Side-chain replacements in a minibinder against a Spirosoma death-on-curing toxin

The starting design was a 73-residue, three-helix minibinder, modelled against a type II toxin-antitoxin system death-on-curing family toxin from Spirosoma. All structures and binding outcomes here were computed, and none was measured.

Target: MMGNRRITFADFEALLKFAQEYHRLKDEPIPSLNNDSRGKIESCLSTPFQIFYGAVAFKGLFKKAAALFYYIAKGHPLANGNKRMACITVGFFLFKNHWYIGATNEDLISLARYTANSHAQDKDECMNRIEQVLRECAERMQPSPTND

Starting design: MSKREIERMVQAHIDGMRRGDADVIFDLAFAQIAYTRNALDPDDPEDAELLELLDRLEERLRRVYEEVKRERS

Structure prediction before any mutation:
């Protein structure tokens, strides 16, 4: 499978800065990055693209998106704001891959809360639910008639 | 990305903010506009026009976001 565009650490850092600017006037600021946070973030960003026993662990765009959302929300790479960053990051991941989520039938922050509170033994069920929500809400970007 | 694609994308986020979660959708839309802007060359006349469109769309997004927050506070 040709690799989908990924969220790089630089992408994540930029997304965090945008969210921090918005939240600087609120009681729930997202903390600054440090070396400990960087390693945890890089692990969350790379895991959806892992190869296990010679096979791609998460096949397809939406399975990778679900894994990305899961590991940020549950892996807690930040001291605070992990649920919001899971939502923003997965949305941006889809955007880089020619999809967008503007409206959802399910509140993404509630989905992130469900994910964060889930048990590790229910990981497959949780990821399947995330994937289903993302597939239902994502819209493909239409190319311009002159560009594609 | 074409002007029409950008306008449709921003409108979908505006609709999403009015219907549901304004904070996350605003942050996401704002980041997507910024990412799009960073890929454009302001010295290219076609890109300069698109940059002006992005400025107007960002202002509209902010205005709607503030309206939604005010109505829900």

The binder's second helix lay across a largely hydrophobic target surface that included F18, Y22, I88, G91, F92 and F95. Its first helix ran along target Y100 to G102 and reached target Q142. Each step modified the reference, meaning the best design so far, and was compared with it. Residues belong to the binder unless marked as the target's.

1. The replacements were R to M at position 8, R to K at 19 and Y to F at 35. The arginines had only grazed the target, while Y35 packed against target F92 and F95. With these adopted, the binder was predicted to bind much more loosely. F35 kept only target F92, and H13 and L28 lost packing, so the disturbance apparently spread through both helices.

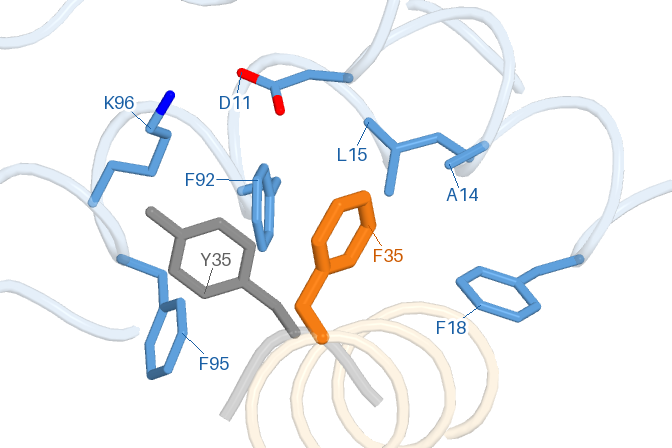
Y to F at position 35 near target F92 and F95, with the old side chain gray, the new one orange and target residues blue. The close-ups each come from a single predicted structure, whose polar contacts are dashed; the text follows the consensus of the predictions, so the two can differ.

2. This step combined R to K at position 19 with F to L at 30. R19 had brushed target A103, and F30 rested on target F18. Modelled binding matched the reference, which stayed. L30 reached target F18 and Y22, suggesting that an aromatic ring was dispensable there.

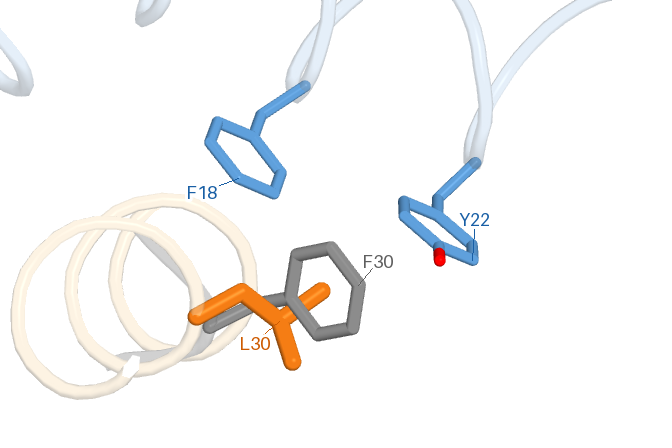
F to L at position 30, with target F18 and Y22.

3. Next came R to I at position 8, which had skimmed target Y100 and Q142, and A to P at 31, which had packed on target F18. Predicted binding was weaker. I8 gained target Y100 and P31 added target L15, but M9 and H13 lost Y100, and H13 lost its hydrogen bond to the target backbone. Proline may also have strained the helix.

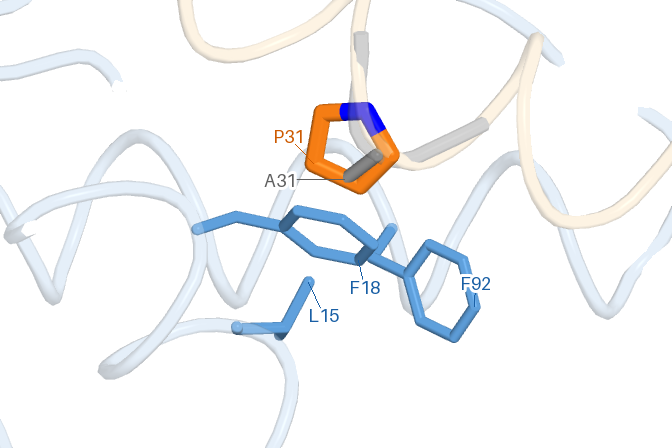
A to P at position 31, with target L15, F18 and F92.

4. I became F at position 25, and D became E at 27. I25 had barely reached target G102; D27 packed on target A19 and I88 and hydrogen-bonded to target H23. The computed verdict was stabilizing, and this became the reference. F25 packed against target I101 and L108, plausibly filling hydrophobic space, while E27 kept the hydrogen bond and added packing on target H23. Either could have helped.

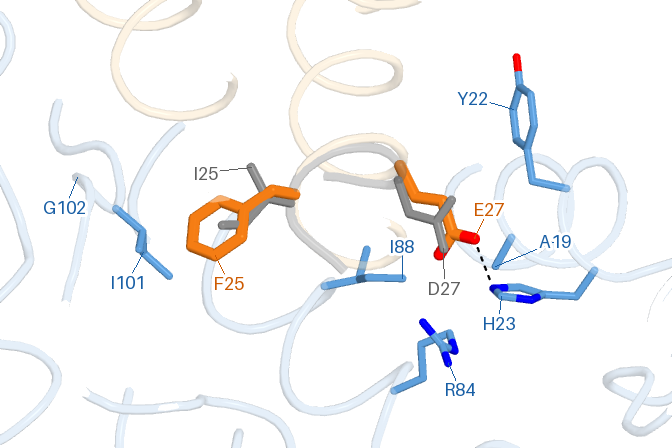
D to E at position 27 and I to F at 25, with target H23, I88 and I101.

5. The replacements were M to F at position 1 and Q to A at 32. Both old residues had packed on target F95, with M1 also on target M141 and Q32 on target F92. The variant was predicted to bind far more loosely. No reliable binding arrangement emerged, leaving no contacts to explain the result.

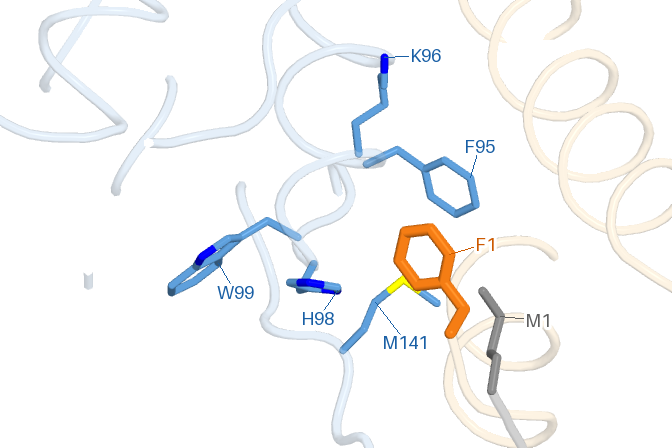
M to F at position 1, overlaid on the reference pose beside target F95 and M141.

6. This step made F to I at position 25, F to A at 26 and L to V at 28. The old residues had touched target I101 and L108, Y22, and G91 and F92, respectively. Swapping them gave a much weaker predicted binder. I25 and A26 hardly reached the target, and V28 kept only target G91. Shrinking all three probably left the interface underfilled.

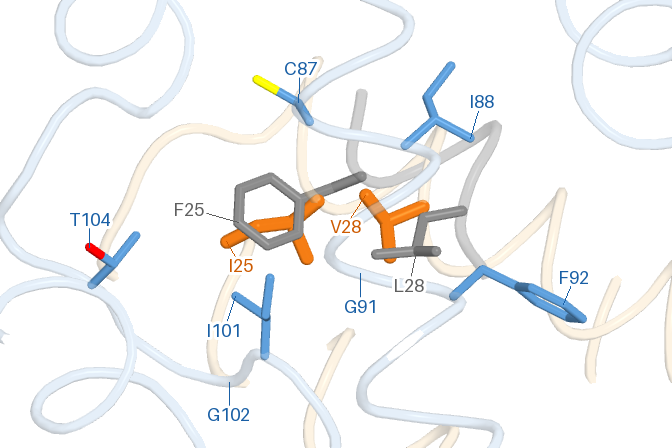
L to V at position 28 and F to I at 25, with target G91, F92 and I101.

7. Here F became L at position 25, E became P at 27, and Q became M at 32. Their target partners had been I101 and L108; A19, H23 and I88; and F92 and F95. Modelled binding was weaker. L25 made no lasting contact, P27 traded target H23 for F18, and M32 lost target F92. Lost packing or another helical proline could account for it.

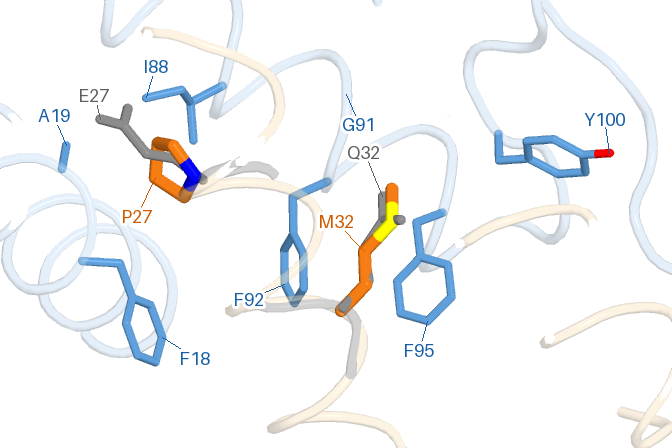
E to P at position 27 and Q to M at 32, with target F18, I88, F92 and F95.

8. The replacements were R to F at position 4, E to D at 5 and T to A at 36. R4 had no stable partner, E5 packed on target M141 and Q142, and T36 grazed target F95. The computed verdict was strongly destabilizing. F4 gained target M141, A36 gained target F92 and F95, and D5 barely made contact. The binder sat differently, so these local gains probably said little about overall fit.

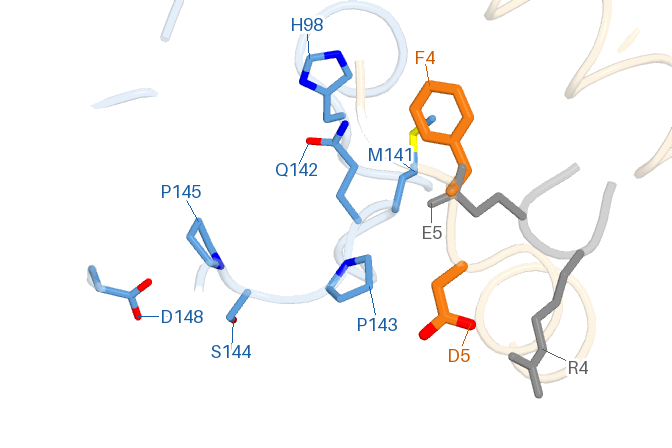
E to D at position 5 and R to F at 4, with target M141, Q142 and P143.

9. Next were F to L at position 26, F to S at 30 and Q to W at 32. Both phenylalanines had touched target Y22, F30 also target F18, and Q32 target F92 and F95. The binder was expected to hold far more loosely, and no trustworthy pose was found. Lost hydrophobic cover and crowding by tryptophan were both possible causes.

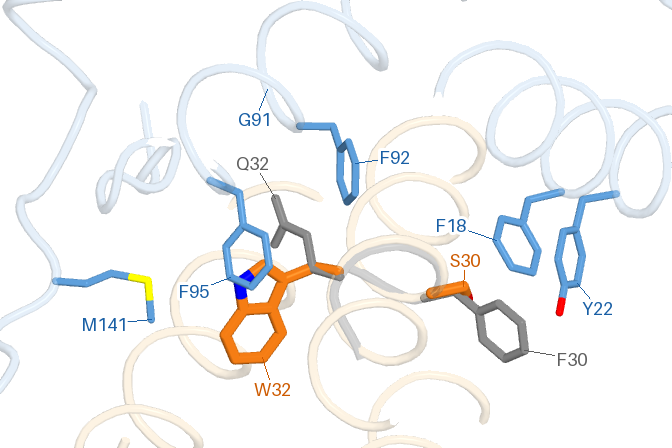
Q to W at position 32 and F to S at 30, overlaid on the reference pose with target F18, Y22, F92 and F95.

10. This step made E to A at position 5, R to I at 8 and A to F at 34. E5 had packed on target M141 and Q142, R8 brushed target Y100, and A34 met target F18. The result was a much weaker predicted binder. A5 kept only target Q142, I8 stayed marginal, and F34 found no consistent contact, perhaps being too bulky for alanine's place.

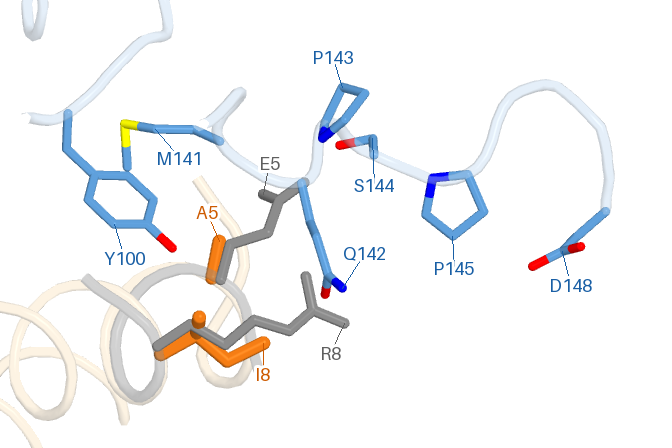
E to A at position 5 and R to I at 8, with target Y100, M141 and Q142.

11. E became N at position 5, A became P at 22, and F became M at 30. E5 had touched target M141 and Q142, A22 nothing steadily, and F30 target F18 and Y22. Predicted binding was stronger, making this the reference. N5 and M30 kept those partners, and N5 added a hydrogen bond to the backbone of target Q142. P22 made no steady contact but may have stiffened the start of its helix. Their contributions could not be separated.

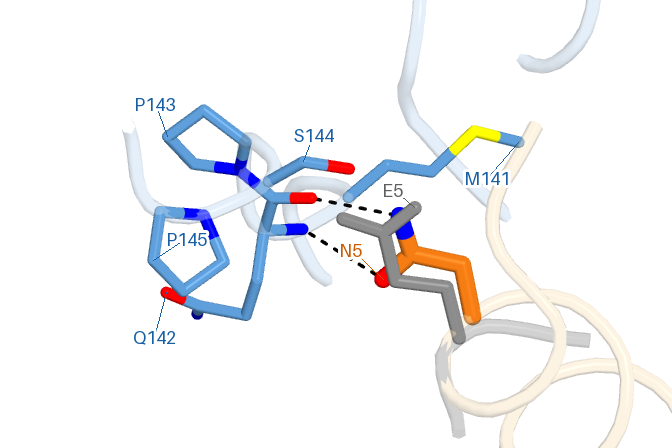
E to N at position 5, with target M141 and Q142.

12. The replacements were L to I at position 28, which had packed on target G91 and F92, and A to V at 31, which had met target F18. The computed verdict was strongly destabilizing. V31 added target L15 and F92, but I28 merely grazed its neighbours and Q32 lost target F92. Branching next to the backbone probably suited this close-packed helix poorly.

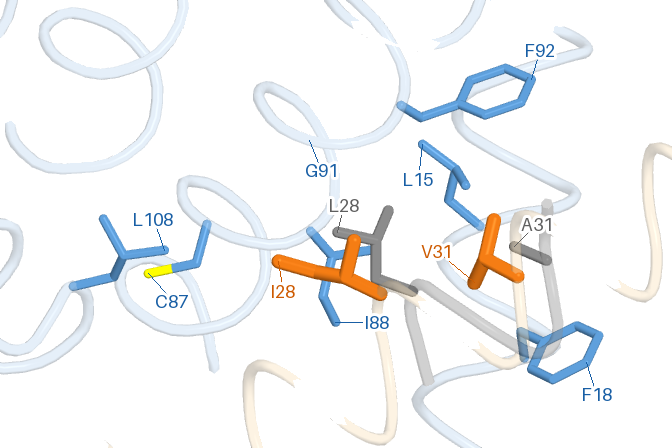
L to I at position 28 and A to V at 31, with target F18, G91 and F92.

13. Next came E to A at position 27 and R to E at 62. E27 had packed on target A19, Y22, H23 and I88, and R62 hydrogen-bonded to target Y22. The binder was predicted to bind more tightly and became the reference. A27 touched only lightly, E62 had no steady partner, and V24 gained target R84. The contacts did not explain the gain, though removing a partly buried acid may have helped.

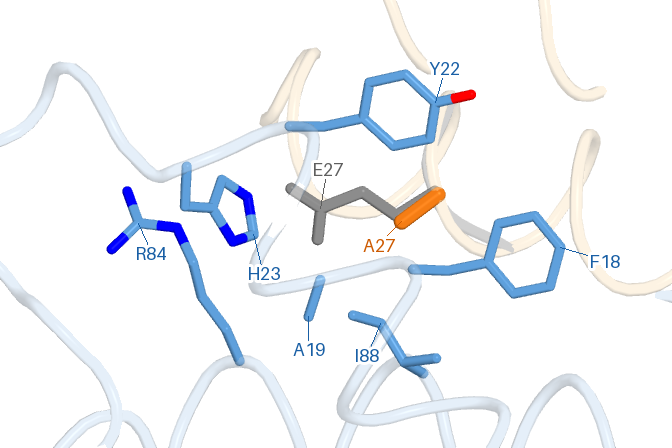
E to A at position 27, with target A19, Y22, H23 and I88.

14. D became E at position 23, and T became M at 36. D23 had packed on target H23 and K26, forming a salt bridge with the lysine; T36 brushed target F95. Modelled binding matched the reference, which was kept. E23 only grazed target R84, while M36 packed on target F95, so a loss and a gain may have cancelled.

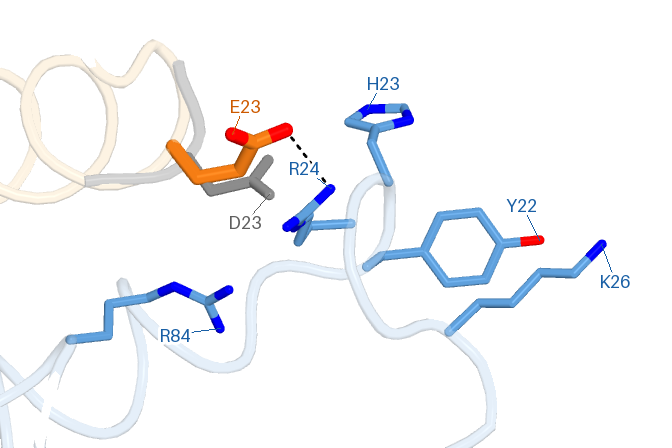
D to E at position 23, with target H23, K26 and R84.

15. This step made R to M at position 8, which had skimmed target Y100, and H to W at 13, which had hydrogen-bonded to the backbone of target I101. Predicted binding was much weaker. Both new residues barely made contact, and the hydrogen bond vanished, as did D23's salt bridge. Tryptophan may have been too large to approach the strand.

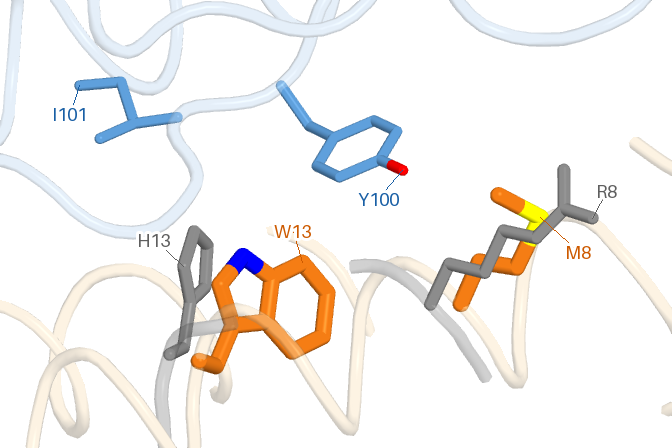
R to M at position 8 and H to W at 13, with target Y100 and I101.

16. The replacements were D to S at position 23, which had paired with target K26 and packed on target H23, and Q to F at 32, which had spanned target F92 and F95. The computed verdict was strongly destabilizing. S23 hydrogen-bonded to target H23 but could not form the salt bridge, and F32 kept only target F95. Either loss could have mattered.

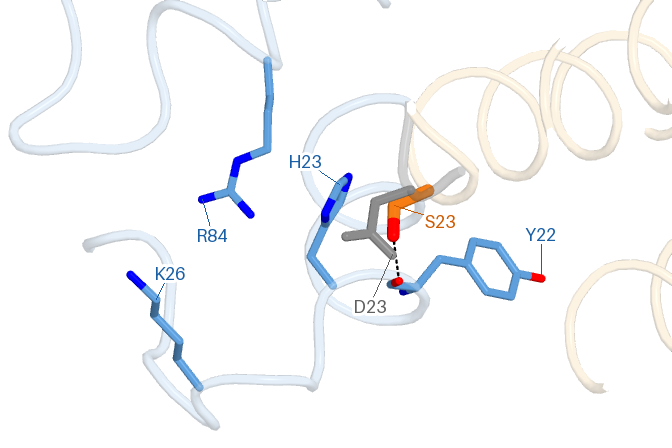
D to S at position 23, with target H23 and K26.

The best design came from step 13 and carried the replacements of steps 4, 11 and 13. It had a confidently modelled interface and was predicted to bind far better than the start.

Final design: MSKRNIERMVQAHIDGMRRGDPDVFFALAMAQIAYTRNALDPDDPEDAELLELLDRLEERLERVYEEVKRERS

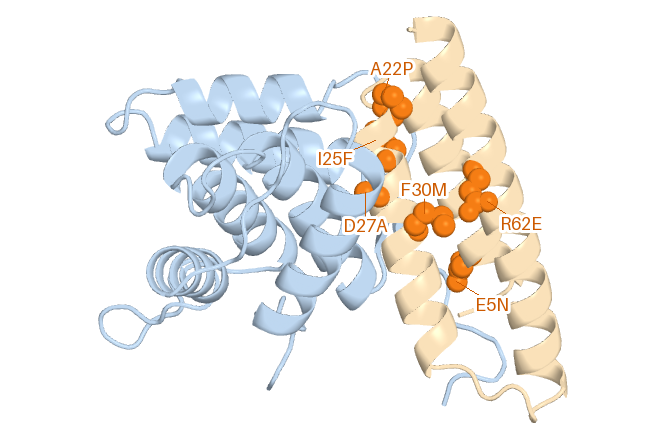
The final complex, with the target pale blue, the binder pale orange and side chains that differ from the start as orange spheres.

Since every step combined replacements, preferences at single positions remained inferences. The predictions favored a hydrophobic second helix: F25 on target I101, F26 on target Y22, L28 on target G91 and F92, and a sizeable nonpolar residue such as M30 on target F18 and Y22. They favored alanine at 27, 31 and 34, with Q32 and Y35 against target F92 and F95. Around that core, they favored N5 and H13 hydrogen-bonding to the target backbone, and an acid at 23 near target K26.

The changes to avoid were those seen only in variants with weaker predicted binding: replacing R8 or Q32, shrinking F25 or F26, putting valine or isoleucine at 28, adding bulk at 13, 31 or 34, and placing proline within the second helix rather than at its start.